# Shaping a minibinder against RidA

The starting design is an 83-residue minibinder that rests two helices against RidA from Winogradskyella sediminis, an enamine deaminase that clears reactive metabolic intermediates.

Target sequence: MRPEVEKAYGYSHAVKIGNSIKISGAVSMDDKGNPTAIGDIEQQIKNCYDDLEKILNHYGCTFDDVIKEDIFTTDMAQMLEKSAYRAEIYKNGFPTGSWLEVKRLALPEFLVEIELEAHKVE

Starting binder: GGSSMSYEELKKKLSSEDMQRVIKKVDELIKELGLPEEFVDEQVTRQYQEGKAKGYSEETAYQYAEVKLLELLSNIKKERENQ

Binder helix 4 runs across the target's Met76, Leu80, Trp99 and Phe94, with its Glu71 forming a salt bridge to target Arg86. Binder helix 2 lies against target Glu81 and pairs its Asp18 with target Lys82.

Every structure and binding effect described here is predicted by computation, not measured. Each variant is built on, and compared with, the best design so far, called the current lead. All substitutions are in the binder.

## 1. What does E66Q do in helix 4?

Result: Predicted affinity rises, and the variant becomes the current lead. Neither Glu66 nor Gln66 touches the target steadily, so contacts do not explain the benefit of removing this charge.

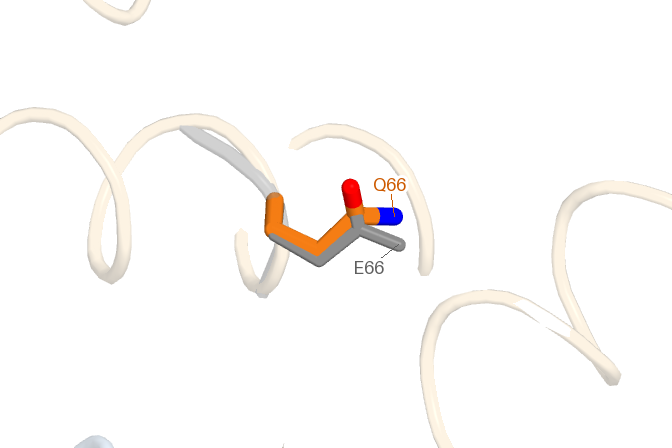
E66Q, with no target residue near enough to draw; close-ups show old side chains in gray, new ones in orange and target residues in blue. Here and below, any dashes link polar atoms that lie close in one sampled model; the discussion ignores those that don't recur across predictions.

## 2. How does Q63M fare in helix 4?

Result: It outperforms the current lead in silico and is kept. Gln63 packs against target Leu80 and hydrogen-bonds to Glu81. Methionine gives up that bond but lies against target Ala77, Leu80 and Glu81, suggesting that flexible, nonpolar packing is worth more here.

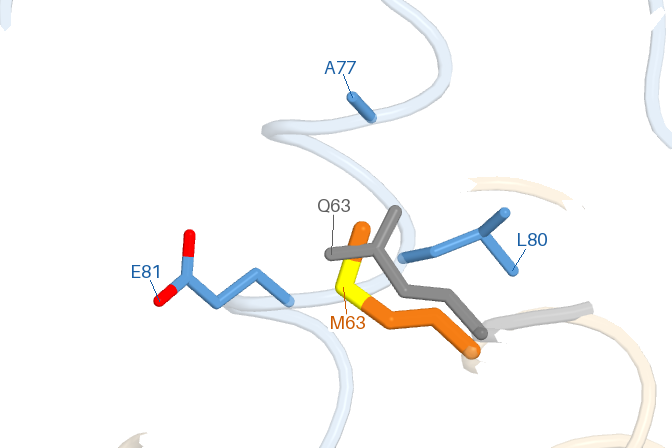
Q63M beside target Ala77, Leu80 and Glu81.

## 3. What follows from V22N + E71F + N75K?

Result: Predicted affinity falls sharply, and no reliable binding mode emerges. In the current lead, Val22 touches target Ala84, Glu71 pairs with target Arg86, and Asn75 hydrogen-bonds to the target's Phe94 backbone. All change chemistry together, so none can be singled out.

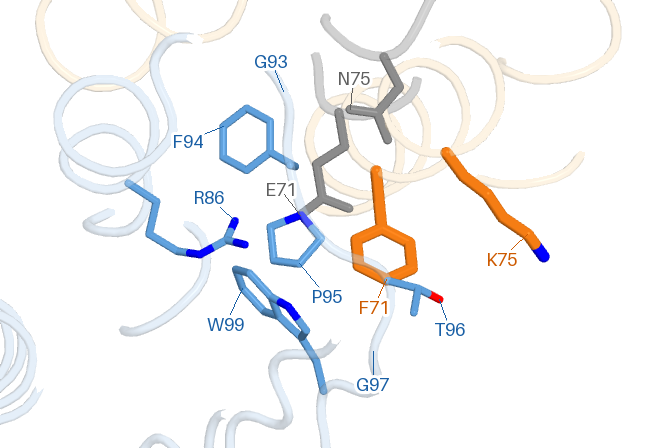
E71F and N75K near target Arg86, Phe94 and Trp99.

## 4. How does D18K + M63A + V67I compare?

Result: It is predicted to bind far worse. The binder shifts: Lys18 reaches target Gly97 and Trp99, Ala63 meets target Phe94, and Ile67 moves to target Ala84. Helix 2 loses its packing on target Glu81, Ala84 and Ala87. Removing both the Asp18 salt bridge and Met63's bulk may unseat it.

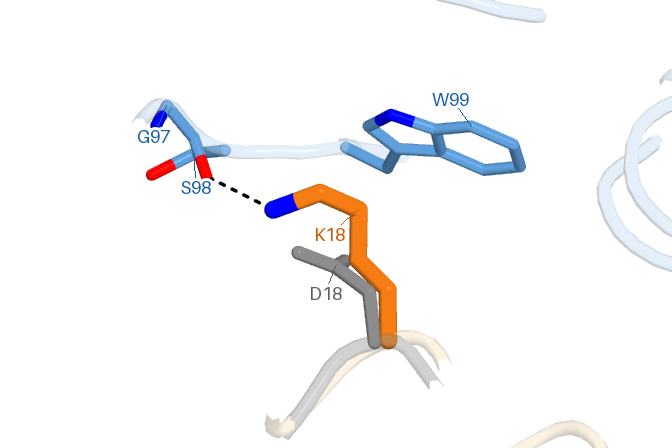
D18K near target Gly97, Ser98 and Trp99, with the old binder overlaid on the new pose.

## 5. What about D18E + V67T + S74D?

Result: The variant underperforms heavily in silico, without a dependable pose. Val67 normally touches target Leu80 and Trp99, and Ser74 touches target Phe94. Adding polarity at these nonpolar surfaces may be costly, as may lengthening Asp18.

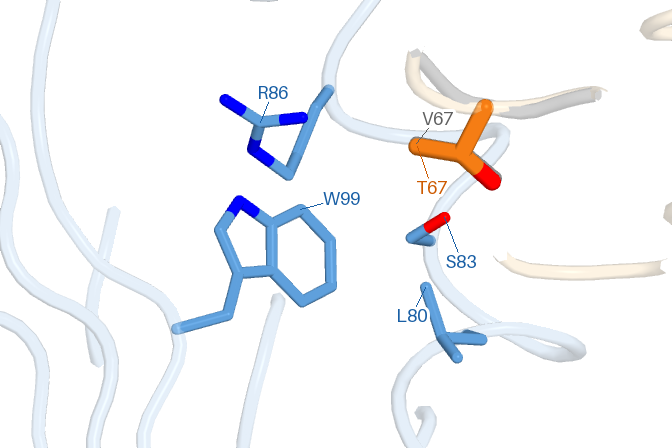
V67T overlaid on the earlier pose, near target Leu80, Ser83, Arg86 and Trp99.

## 6. What does V26A do in helix 2?

Result: Predicted affinity is lower. Neither side chain holds a target contact, but binder Leu70 loses touch with target Phe94, hinting at an indirect effect through the binder's own packing.

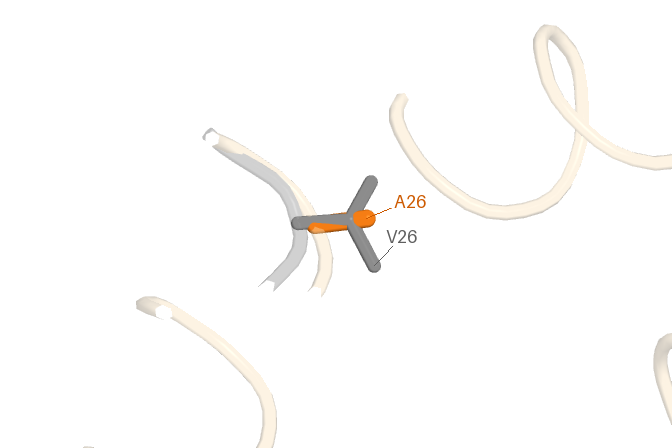
V26A, with no target residue close enough to show.

## 7. How does K68V fare in helix 4?

Result: Predicted affinity is essentially unchanged, so the current lead stays. Lys68 only grazes target Gly97 and Trp99, and valine makes no lasting contact. Binder Met63 also slips off target Leu80.

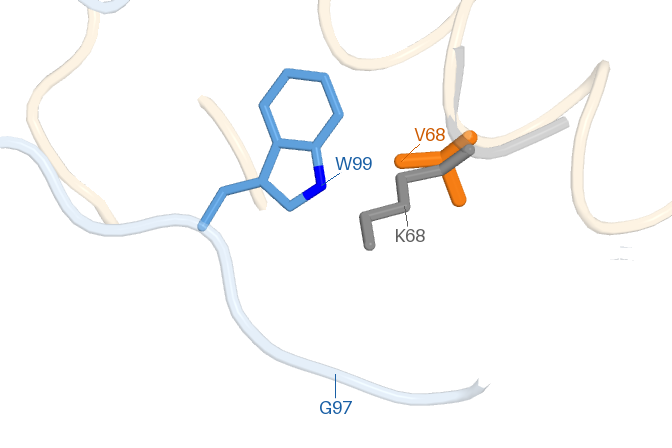
K68V near target Gly97 and Trp99.

## 8. What comes of V26A + V67W + K68V?

Result: This variant is predicted to bind better, and all three substitutions carry forward. Where Val67 touches target Leu80 and Trp99, Trp67 also covers Ser83, Ala84, Arg86 and Phe94, and hydrogen-bonds to the Leu80 backbone. Binder Tyr64, Val68 and Glu71 now pack against target Trp99. Tyr64 leaves target Leu80, binder Lys78 leaves target Asn92, and Ala26 makes no steady contact.

Since neither V26A nor K68V helps alone, the large indole ring filling this patch is the likeliest cause. V67W is not tested separately, however, and the substitutions may cooperate.

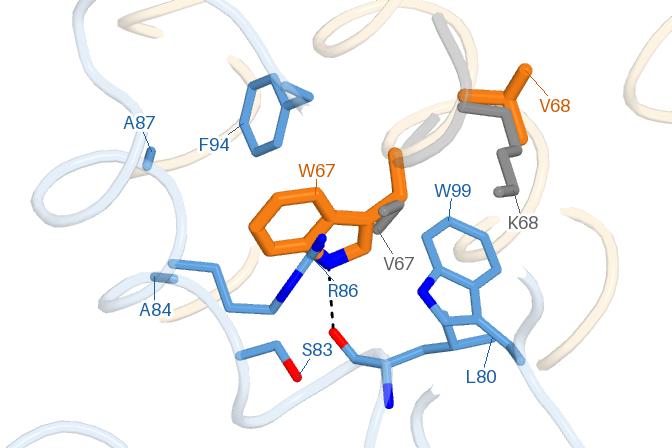
V67W and K68V among target Leu80, Ser83, Ala84, Arg86, Phe94 and Trp99.

## 9. What does S74K do in helix 4?

Result: Predicted affinity drops steeply. Lysine retains serine's contact with target Phe94 and adds hydrogen bonds to the target backbone at Ala87 and Tyr90, so the contacts do not explain the loss. Partly burying a long, charged side chain may cost more than those bonds return.

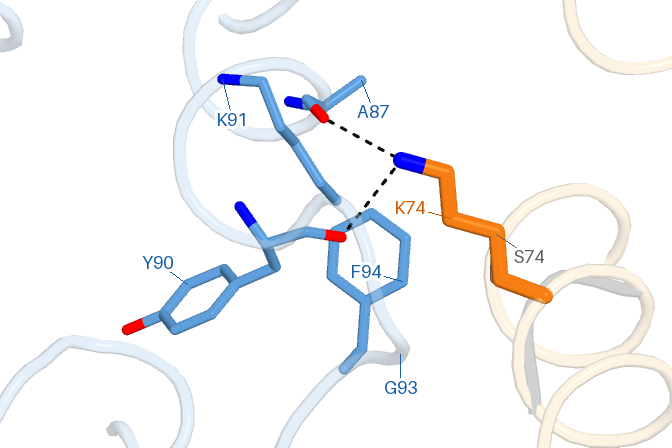
S74K near target Ala87, Tyr90 and Phe94.

## 10. How does V68P compare?

Result: It is predicted to bind much worse. Position 68 loses target Trp99, as do binder Tyr64 and Glu71, although Tyr64 regains target Leu80. Proline lacks a backbone NH and probably distorts helix 4.

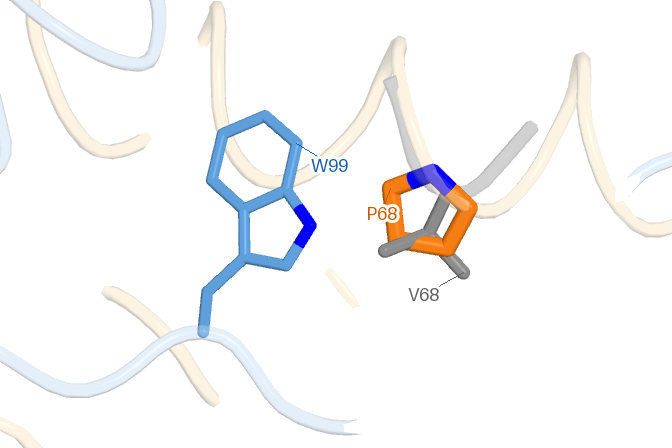
V68P beside target Trp99.

## 11. What about V68Q?

Result: Predicted affinity is far lower. Glutamine suits helices, yet binder positions 64, 68 and 71 again lose target Trp99. This suggests that nonpolar contact at 68 helps hold the cluster together.

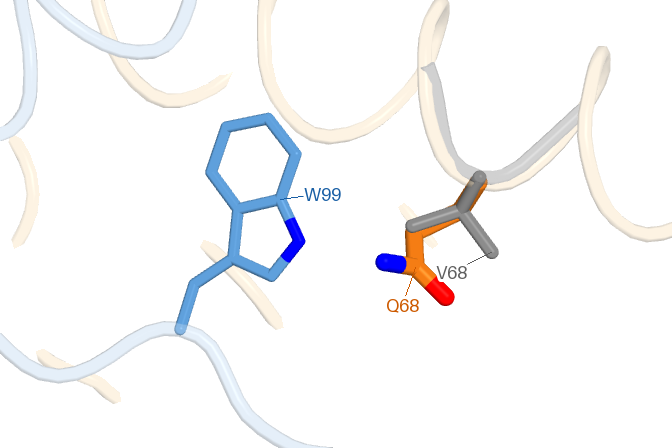
V68Q beside target Trp99.

## 12. And V68A?

Result: The variant underperforms in silico, though less severely than proline or glutamine. Alanine stays nonpolar but only brushes target Trp99, apparently too short to replace valine's packing.

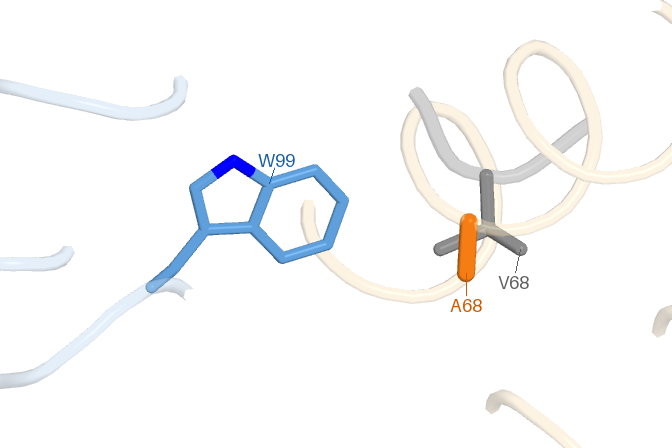
V68A beside target Trp99.

## 13. What follows from S16H + Y56M + V68I?

Result: Predicted affinity falls markedly, and the binder has no trustworthy placement. The substitutions replace loop residues Ser16, which hydrogen-bonds to target Glu81, and Tyr56, which rests on target Met76, while enlarging Val68 beside target Trp99. Their separate effects are unknown.

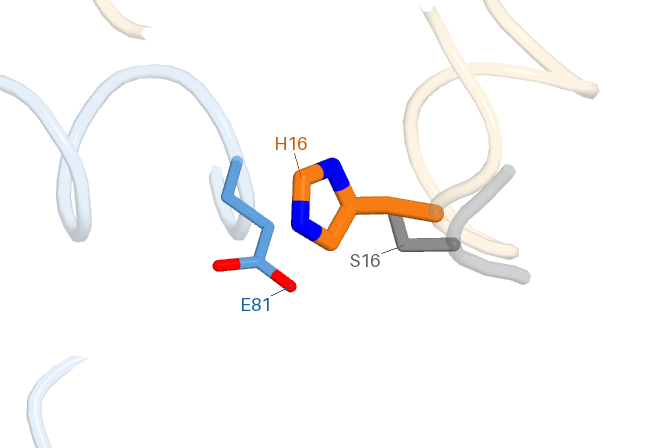
S16H near target Glu81.

## 14. How does E71R fare in helix 4?

Result: It is predicted to bind worse. Arginine preserves glutamate's packing against target Phe94 and Trp99 but loses the salt bridge to target Arg86. The missing charge pair is the likely cause.

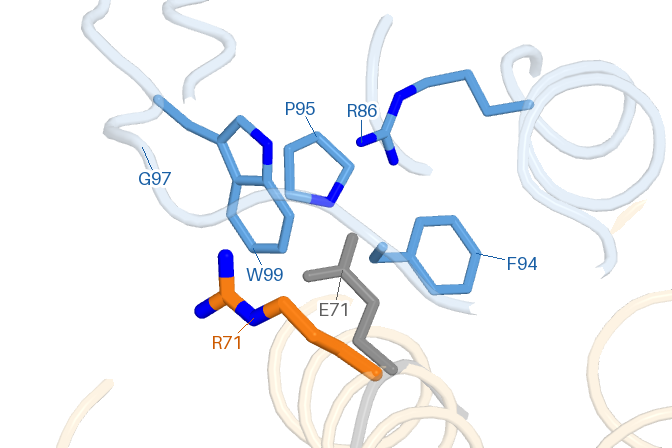
E71R near target Arg86, Phe94 and Trp99.

## 15. What does D18V do in helix 2?

Result: Predicted affinity is much lower, with no convincing pose. Asp18 packs against target Glu81 and Lys82 and forms a salt bridge with the latter. Valine cannot pair with lysine, and that pairing seems to outweigh any repulsion from nearby target Glu42.

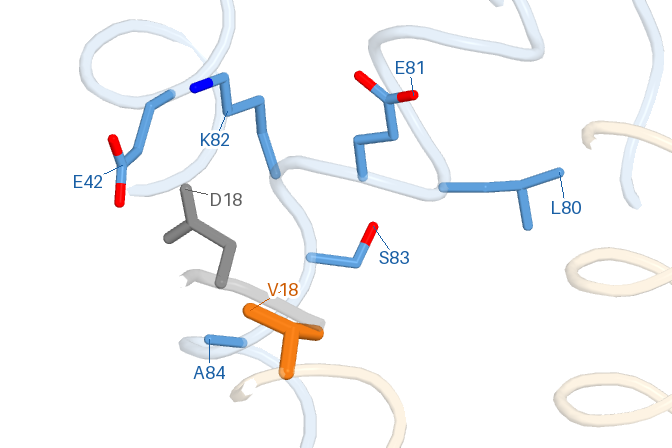
D18V near target Glu42, Glu81 and Lys82.

## 16. How does D18E compare?

Result: Predicted affinity falls, though less than with valine. Glutamate still touches target Lys82 and remains near the like-charged Glu42, but the salt bridge and the packing on Glu81 disappear. Length apparently matters as well as charge.

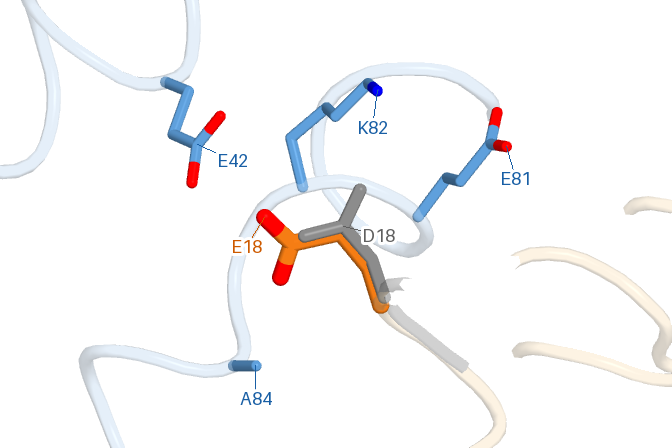
D18E near target Glu42, Glu81 and Lys82.

## 17. What comes of M19R + R21L + Y64N?

Result: The variant underperforms by a wide margin in silico, and its placement is uncertain. In the current lead, Met19 packs against target Glu81, Arg21 skims target Glu42 and Ala84, and Tyr64 rests on target Trp99. Losing the methionine or tyrosine packing could contribute, but neither is isolated.

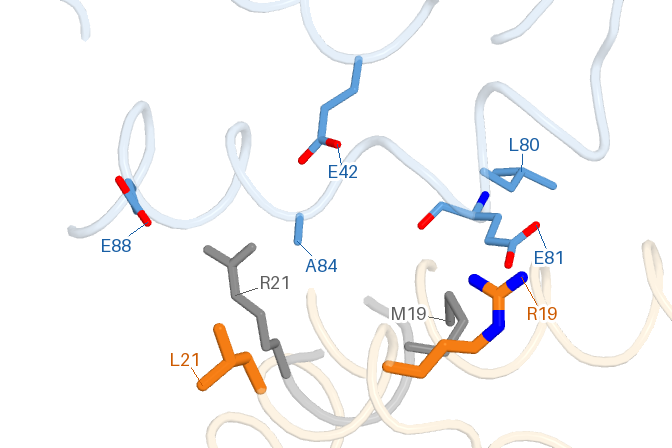
M19R and R21L overlaid on the earlier pose, near target Glu42, Glu81 and Ala84.

## 18. What about M63Y + N75K + K78R?

Result: It is predicted to bind far worse. Tyr63 keeps target Leu80 and Glu81 but loses Ala77, and Lys75 lacks asparagine's hydrogen bond to the target's Phe94 backbone. Position 78 trades glancing contact with target Asn92 and Gly93 for a light touch on Phe94. Binder Met19 also leaves target Glu81. The damage may be shared.

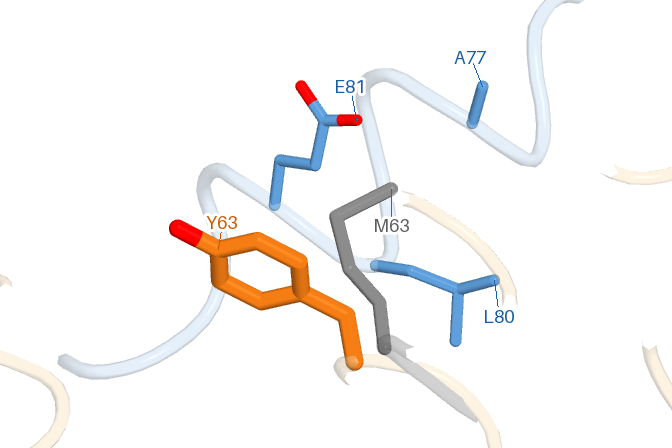
M63Y beside target Ala77, Leu80 and Glu81.

## The overall lead

Variant 8 is the best design, carrying V26A + Q63M + E66Q + V67W + K68V. Its interface is confidently modelled, and its predicted affinity is far higher than the starting design's.

Final binder: GGSSMSYEELKKKLSSEDMQRVIKKADELIKELGLPEEFVDEQVTRQYQEGKAKGYSEETAYMYAQWVLLELLSNIKKERENQ

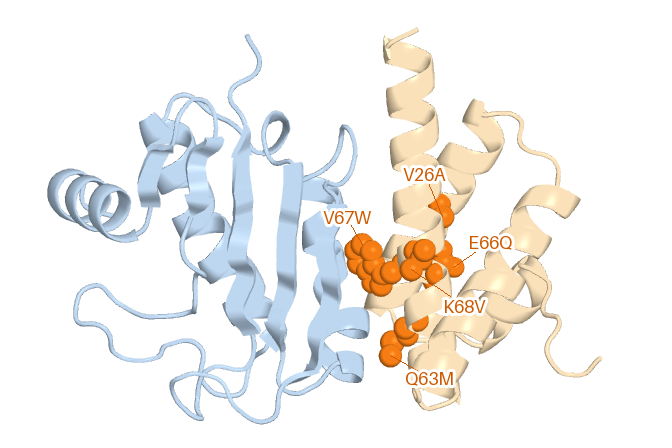
The final complex, with the target pale blue, the binder pale orange and side chains that differ from the start as orange spheres.

## What this target wants

The predictions favor nonpolar packing from binder helix 4 across target Leu80, Phe94 and Trp99. Tryptophan at binder position 67 appears central, with valine at 68 and Tyr64 beside it against target Trp99. At 63, methionine is preferred to glutamine for covering target Ala77, Leu80 and Glu81.

Around this patch, they favor well-placed acids: binder Asp18 for target Lys82 and binder Glu71 for target Arg86. Binder Ser16 and Asn75 supply hydrogen bonds in the model, though neither is tested alone.

They disfavor proline, glutamine or alanine at binder position 68, lysine in place of the small Ser74, charge reversal at 71, and a longer or uncharged residue at 18. Extra hydrogen bonds alone do not ensure higher predicted affinity, and a substitution that is neutral in one design can become important once its neighbors change.